# Interface edits in a minibinder against an NAD(P)H-dependent oxidoreductase

A phenylalanine in a loop was the only aromatic residue at the binding site on the target, an NAD(P)H-dependent oxidoreductase from Bacteroidota. The rest of the site, largely helical, mixed aliphatic side chains with polar and charged ones. All structures and binding changes described here came from computation, and none was observed experimentally.

Target sequence: MRKILAISGSTRHPSSNSNILQYISGLLPAGYIVDFFEDLDNLPHFNPDLDNAELPVAVADFRAKIATADGILICTPEYVFSLPGSLKNALEWCVSTTLLSHKNTGLVTASASGEKGHEQLLLIMKTLEARFTSETQLLIQGVRGKINPEGILTDASTAQQLKAFAMAFQELVESNG

Starting binder, 71 residues: MSDEEKEREKKRYKNRFKRLLEEADENGEDDSFVEFLFELMAAQIRARYGDKPFYDRVIEELEEELEEYLR

Predicted starting complex, target first:
């Protein structure tokens, strides 16, 4: 049984990013359990003075979900040429830990453009030593034109890219034994 | 850790950081983002090893690399 933590960087409900995470989840084989983390906006602003015995409960819960996950999927839009503030905030709460070090990750940026946000996400995750490959990262541009109003992926090329991504992510998770 | 292992570890961190700086430069990242990457790496080192003098020196040398890059 493999536990996957799926994190949407979008503050919208529903969002193209959450729909993409659902699509990826459906491509993973039986024996994978995907926990969709929907409370990113409920994390308090990072405050290093609280990173001690007074750690906020929401942060402790988030860290526990990361700690027990066999892999993490992130699908995020680009906001203002970078990560959404809520996603960056969540990552900042993890920097004082080794929870992301060598953690299997799949990194998707899905946005109108997203190139700068994707580049920054990759650099941040590389600095944290998260485990991913060139095949477990994906930039999806023009995402609104690829998902219909009902949240269904309609672009064949993007579907093929997500299938290849999901297979590579599965292989990455399973290579840890 | 032997003195030889410590020197290899320090060189590994410095080379990692140099590669991150090179990629950030190629991507056109501004100075504030590069400073953020340094803070992330320093925080990770402290999380992994604690307040050991050797790793304080490693972080200091990474900061020297950052300062040269920002010139």
């Amino acid at each position: 049984m493999r536990k996957i933590l799926a994190i949407s960087g979008s503050t919208r409900h529903p969002s193209s990013n959450s729909n993409i995470l659902q699509y990826i989840s459906g491509l993973l084989p039986a024996g994978y359990i995907v926990d969709f983390f929907e409370d990113l906006d409920n994390l308090p602003h990072f405050n290093p003075d609280l990173d001690n015995a007074e750690l906020p409960v929401a942060v402790a819960d988030f860290r526990a979900k990361i700690a027990t996950a066999d892999g993490i999927l992130i699908c995020t839009p680009e906001y203002v040429f970078s990560l959404p503030g809520s996603l960056k905030n969540a990552l900042e709460w993890c920097v004082s830990t080794t929870l992301l070090s060598h953690k299997n990750t799949g990194l998707v940026t899905a946005s109108a453009s997203g190139e700068k946000g994707h580049e920054q996400l990759l650099l941040i995750m590389k600095t944290l030593e998260a485990r991913f490959t060139s095949e477990t990262q994906l930039l999806i541009q023009g995402v609104r034109g690829k998902i219909n109003p009902e949240g269904i992926l309609t672009d064949a090329s993007t579907a093929q890219q997500l299938k290849a991504f999901a297979m590579a992510f599965q292989e990455l998770v399973e290579s840890n034994g | 850790m032997s003195d030889e292992e410590k020197e290899r570890e320090k060189k590994r961190y410095k080379n990692r950081f140099k590669r991150l700086l090179e990629e950030a430069d190629e991507n056109g990242e501004d100075d504030s983002f590069v400073e953020f990457l340094f803070e992330l790496m320093a925080a990770q080192i402290r999380a992994r090893y604690g307040d050991k003098p050797f790793y304080d020196r490693v972080i200091e040398e990474l900061e020297e690399e950052l300062e040269e890059y920002l010139r």

The binder faced the target with its first two helices and the loop between them. Each round edited the incumbent, the best design up to that point.

## The helices and loop facing target Leu123

Round 1, E23V + G28Q + L37V, was predicted to impair binding severely. The variant had no reliable placement on the target. Binder Glu23 had lain against target Leu123 and formed a salt bridge with Lys126, while binder Leu37 had covered target Leu123 and Ile124. Valine lacks the charge of the first and the reach of the second. Binder Gly28, in the loop, had only grazed target Lys116. No single edit could be blamed.

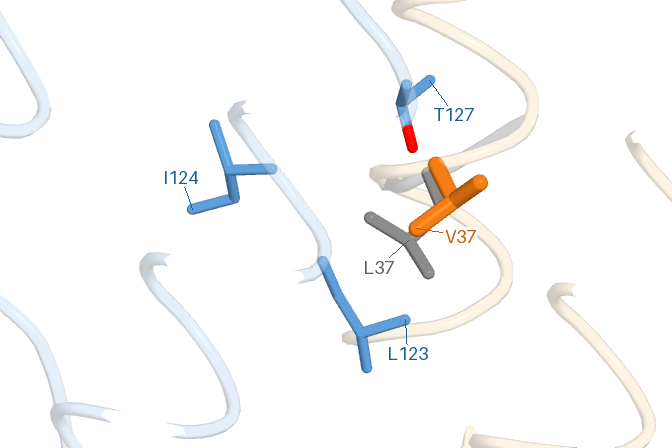
L37V, overlaid on the earlier pose near target Leu123, Ile124 and Thr127, with the old side chain gray, the new one orange and target residues blue. Throughout, dashed lines are the polar contacts of just the one model drawn; the discussion ignores those that don't recur across predictions.

For round 2, R16N + E29Q + Q44F, the predicted effect was strongly negative, and the binding pose was uncertain. Binder Arg16 had paired with target Glu129, and binder Glu29 with target Lys116. Binder Gln44 had hydrogen-bonded to the target backbone at Val95 and Thr97. The edits removed both charges and an amide, and any of these losses could have mattered.

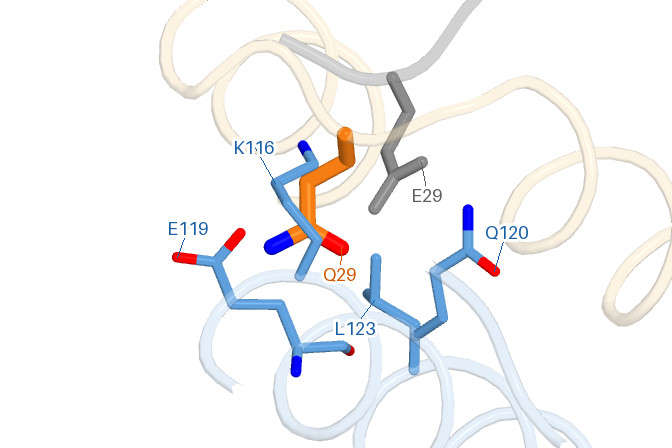
E29Q, superposed on the earlier pose beside target Lys116, Glu119, Gln120 and Leu123.

F33H alone, in round 3, was predicted to weaken binding greatly. Phe33, on the binder's second helix, had rested on target Gln120, Leu123 and Ile124. Histidine keeps a flat ring but is smaller and more polar, and no dependable complex emerged with it. This patch probably needed a nonpolar partner.

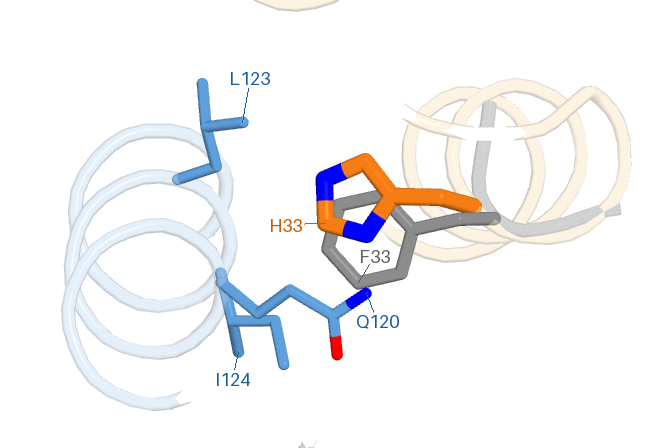
F33H, laid onto the earlier pose at target Gln120, Leu123 and Ile124.

## The first helix near target Glu129

Round 4 introduced R16G + R19E, and the variant was predicted to bind more tightly. Binder Arg16 gave up its salt bridge to target Glu129 and its hydrogen bonds to the backbone of Lys126 and Thr127. Neither new residue held a steady contact, but binder Arg12 now paired with target Glu129. That handover may have offset the loss, although it did not fully explain a gain. Both edits passed into the new incumbent.

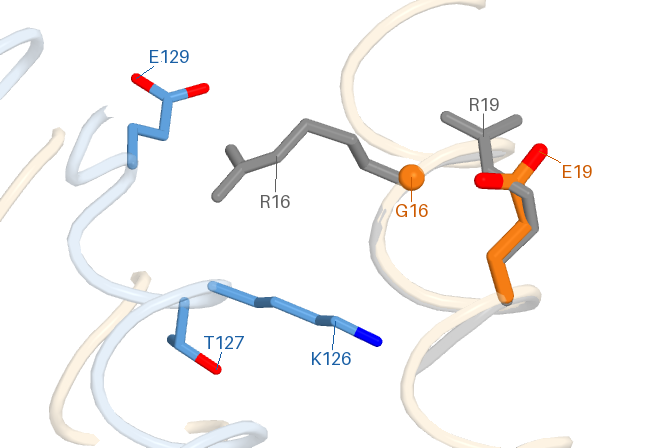
R16G + R19E, shown with target Lys126, Thr127 and Glu129.

## The central patch and its polar rim

The round 5 variant, E23L + E29L + A43L, was predicted to bind far more weakly. Its position on the target could not be established. Leucine could not replace the salt bridges from binder Glu23 and Glu29 to target Lys126 and Lys116, and it added bulk where binder Ala43 had met target Val95. The lost charge pairing was a plausible cause, though not an isolated one.

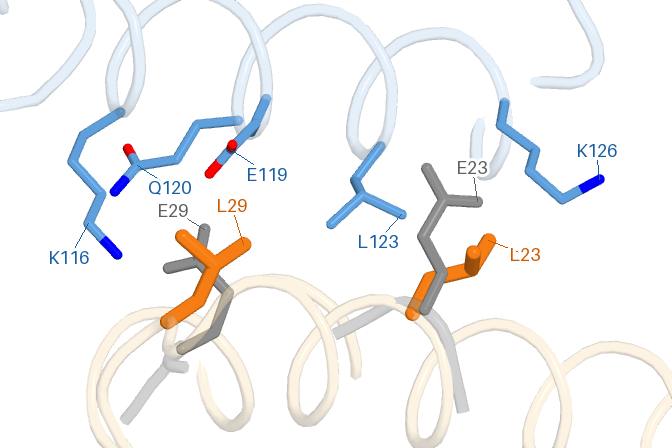
E29L and E23L beside target Lys116, Glu119, Gln120, Leu123 and Lys126.

In round 6, F33I + F36L + L40F was predicted to impair binding heavily, leaving no trustworthy pose. Binder Phe33, Phe36 and Leu40 had all touched target Ile124, with Phe36 also reaching Lys88 and Leu40 reaching Val95, Thr127 and Leu128. Every replacement was hydrophobic, which suggested that the shape of this group mattered as well as its nonpolar character.

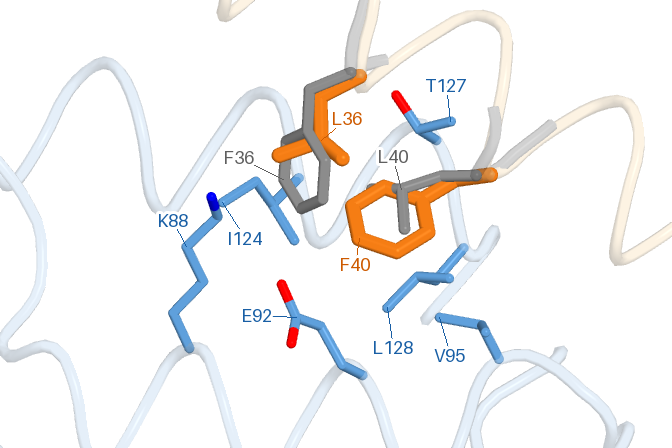
L40F and F36L, overlaid on the earlier pose among target Lys88, Glu92, Val95, Ile124, Thr127 and Leu128.

E29F + A43L had a large negative predicted effect in round 7. Binder Phe29 lay against target Glu119, Gln120 and Leu123, without the glutamate's salt bridge to Lys116 or hydrogen bond to Gln120. Binder Leu43 kept target Val95 and added Phe46. Elsewhere, binder Leu20 gained target Lys126 and binder Leu40 lost Thr127. The extra nonpolar contact apparently did not make up for the polar bonds.

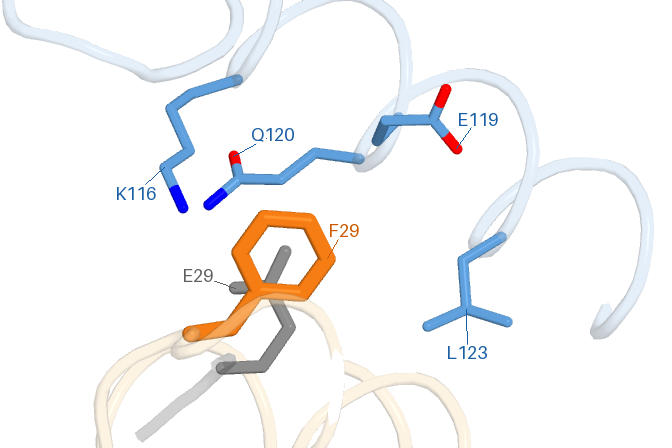
E29F with target Lys116, Glu119, Gln120 and Leu123.

Round 8 tested E29G + A43G, and much weaker binding was predicted. No well-defined complex was obtained. Glycine stripped away the side chain that had bonded to target Lys116 and Gln120, along with the methyl group that had touched Val95. It also tends to destabilize helices, a possible further cost at binder position 43.

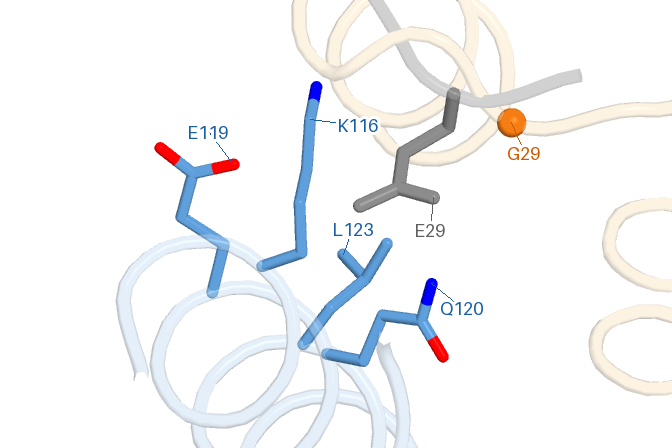
E29G next to target Lys116, Glu119, Gln120 and Leu123.

## The flanks of the interface

A24V + A47E, in round 9, was predicted to impair binding markedly. Binder Val24 settled against target Leu123, which the alanine had hardly reached, and binder Glu47 met target Ser96 and Thr97 as Ala47 had. These contacts did not explain the decline. Crowding, or a carboxylate partly shielded from water, remained possible.

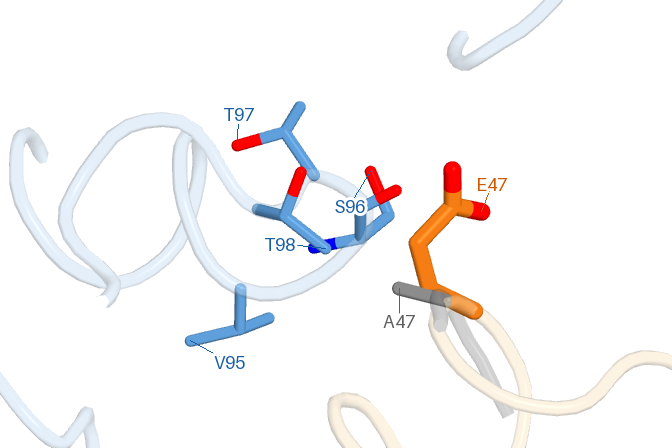
A47E facing target Val95, Ser96, Thr97 and Thr98.

The round 10 design, N27L + M41A, was predicted to bind more weakly. Binder Leu27 kept the backbone hydrogen bond to target Lys116 and the contact with Glu119, and it added Leu123. However, shortening binder Met41 nearly removed its contact with target Thr127, and binder Leu40 lost that threonine too. Thinner cover there, or a leucine beside charged residues, may have been responsible.

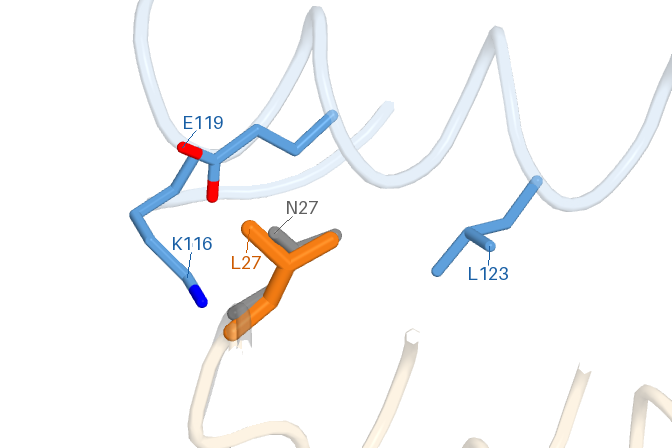
N27L near target Lys116, Glu119 and Leu123.

## The lysines on the target rim

Round 11 made the single edit E23Y, for which the predicted effect was sharply negative. Tyrosine on the binder's first helix still touched target Leu123, but the salt bridge to Lys126 was gone. Glutamate seemed to suit this boundary because its methylene groups can lie on a leucine while its charged tip meets a lysine. The ring's bulk may also have contributed.

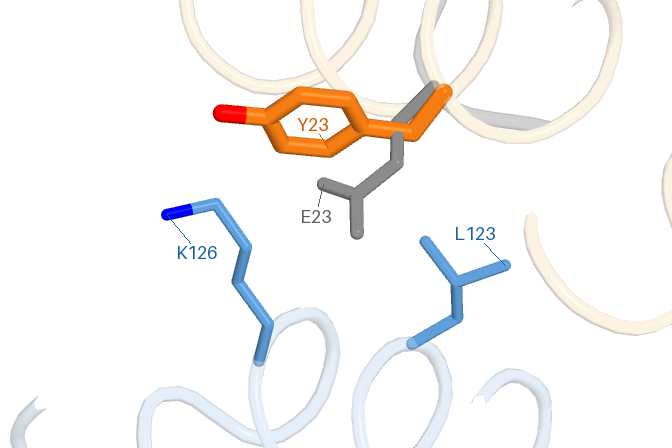
E23Y with target Leu123 and Lys126.

With E23Q + L37F + Q44L in round 12, binding was predicted to be far weaker, and the pose was unreliable. The edits neutralized the binder's partner for target Lys126, enlarged the side chain over target Leu123 and Ile124, and removed the amide that had bonded to the target backbone. The result agreed with a need for charge at binder position 23 but did not isolate it.

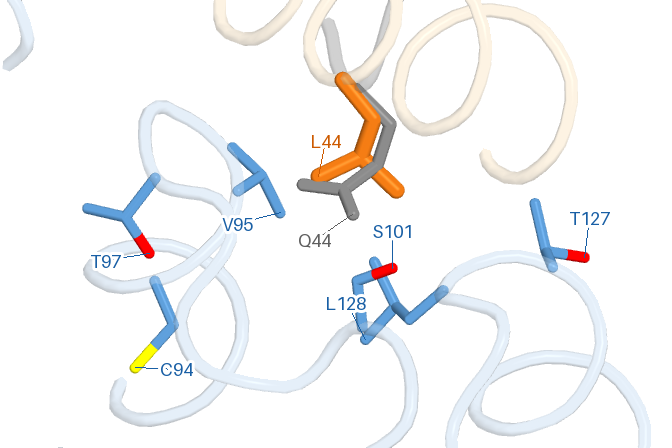
Q44L, superposed on the earlier pose near target Cys94, Val95, Thr97, Ser101, Thr127 and Leu128.

Round 13, G28M + E29M + A43G, was predicted to impair binding greatly. The variant could not be placed with confidence. Methionine could not reproduce the salt bridge from binder Glu29 to target Lys116, and replacing binder Gly28 may have restricted the loop's backbone. Glycine at binder position 43 again offered target Val95 no side chain.

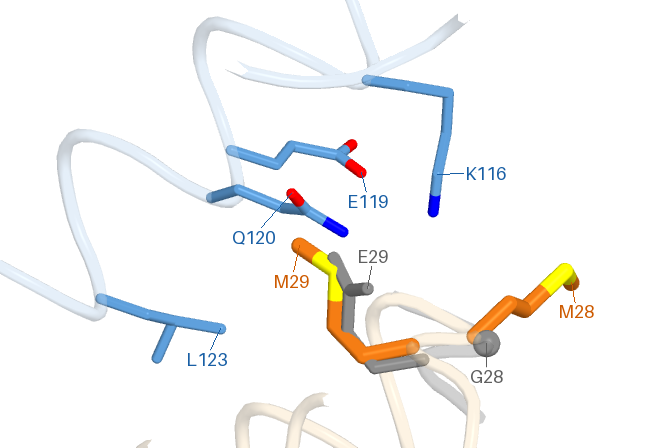
E29M and G28M, laid onto the earlier pose by target Lys116, Glu119, Gln120 and Leu123.

## The surfaces around target Phe46 and Glu129

G16L + A43R + E63R, in round 14, was predicted to improve binding. Binder Leu16 met target Glu129, where glycine had made no lasting contact. Binder Arg43 kept target Val95, reached Phe46 and hydrogen-bonded to the backbone of Glu92. Binder Arg63, on the third helix, stayed clear of the target, and binder Leu40 lost target Thr127.

Leucine at position 43 had also reached target Phe46, so the polar tip of arginine may have been the useful addition. The contributions could not be separated, and all three edits were carried into the new incumbent.

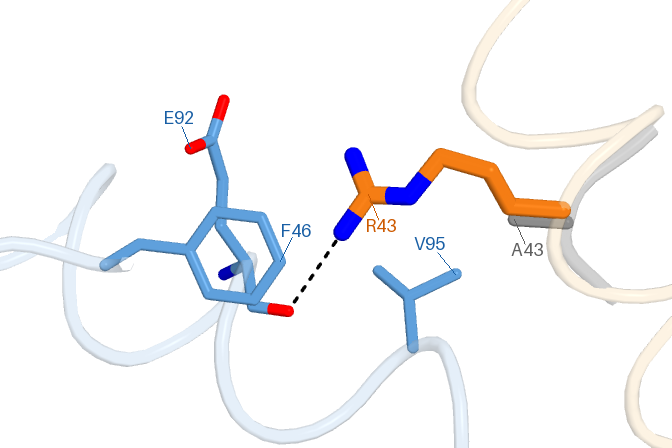
A43R among target Phe46, Glu92 and Val95.

## Along the first helix

The predicted effect of L20N in round 15 was negative. Binder Leu20 had lain over target Lys126 and Thr127, whereas asparagine touched Leu123 and hydrogen-bonded to Thr127. An amide must shed water to enter an interface, and the new bond probably did not repay that cost and the lost nonpolar cover.

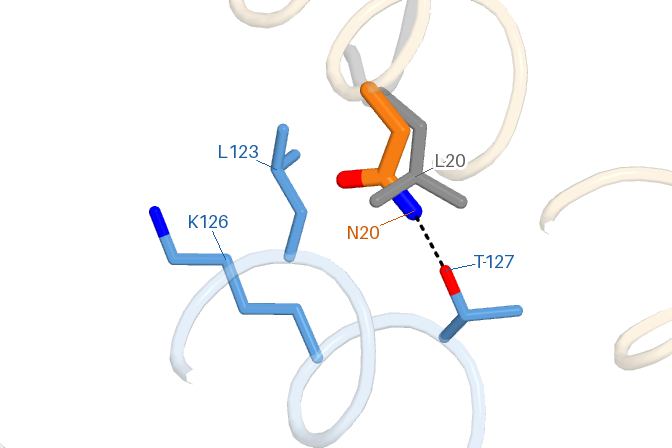
L20N beside target Leu123, Lys126 and Thr127.

Round 16, Y13W + N27D, was predicted to impair binding. Binder Trp13 leaned on target Glu129, which the tyrosine had only brushed. Binder Asp27 kept the backbone bond to target Lys116 but put a negative charge near Glu119, and binder Glu23 shifted its nonpolar contact from target Leu123 to Lys126. Repulsion was a reasonable explanation, although the tryptophan could not be excluded.

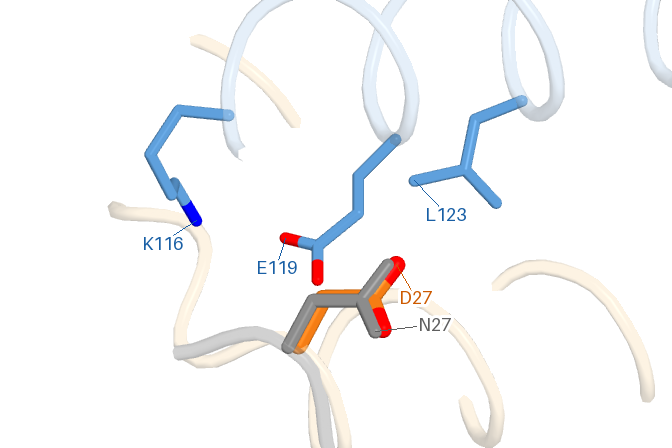
N27D with target Lys116, Glu119 and Leu123.

After D25R in round 17, the binder was predicted to bind more tightly. Neither residue at position 25 made a steady target contact. Elsewhere, binder Tyr13 gained a hydrogen bond to target Glu129 and binder Leu40 lost target Ile124. The benefit was presumably indirect, perhaps because a positive charge suits the acidic C-terminal end of the first helix. The edit was kept.

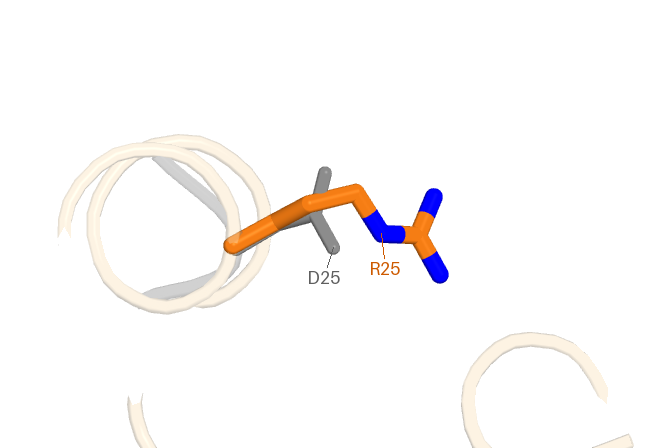
D25R, with no target residue close enough to be drawn.

## The assembled interface

The round 17 design was the best overall, differing from the start by R16L + R19E + D25R + A43R + E63R. It was predicted to bind far more tightly than the starting binder, with a confidently modelled interface.

Final sequence: MSDEEKEREKKRYKNLFKELLEEARENGEDDSFVEFLFELMARQIRARYGDKPFYDRVIEELREELEEYLR

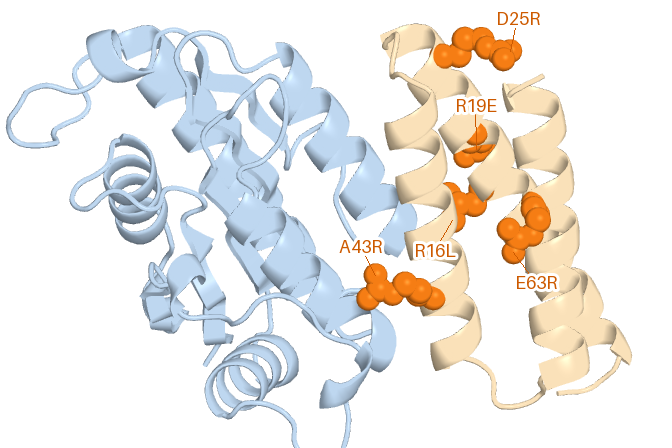
The final complex, with the target pale blue, the binder pale orange and side chains that differ from the start as orange spheres.

## What the predictions favored at this site

At the centre, the predictions favored nonpolar side chains of the original shapes: binder Phe33, Phe36 and Leu37 around target Ile124 and Leu123, with binder Leu20 and Met41 over target Thr127. Single edits supported Phe33 and Leu20, and polar replacements there were best avoided.

On the rim, they favored binder Glu23 and Glu29 opposite target Lys126 and Lys116, with neutral Asn27 beside target Glu119. Every variant lacking either glutamate was predicted to bind much more weakly, although only position 23 was edited alone.

Target Glu129 was best served by binder Arg12 and Arg48 for charge, Tyr13 for a hydrogen bond and Leu16 for packing. Along the second helix, the favored design had a long, basic Arg43 that met target Phe46 and Val95 and formed a salt bridge with Glu92. It also kept small Ala47 against target Ser96, and Gln44, whose hydrogen bonds now went to the target backbone at Thr127 and Leu128.

Mostly on the evidence of combined edits, the predictions argued against reshuffling the hydrophobic centre, trading polar anchors for nonpolar bulk, and adding acidic side chains at binder positions 27 and 47.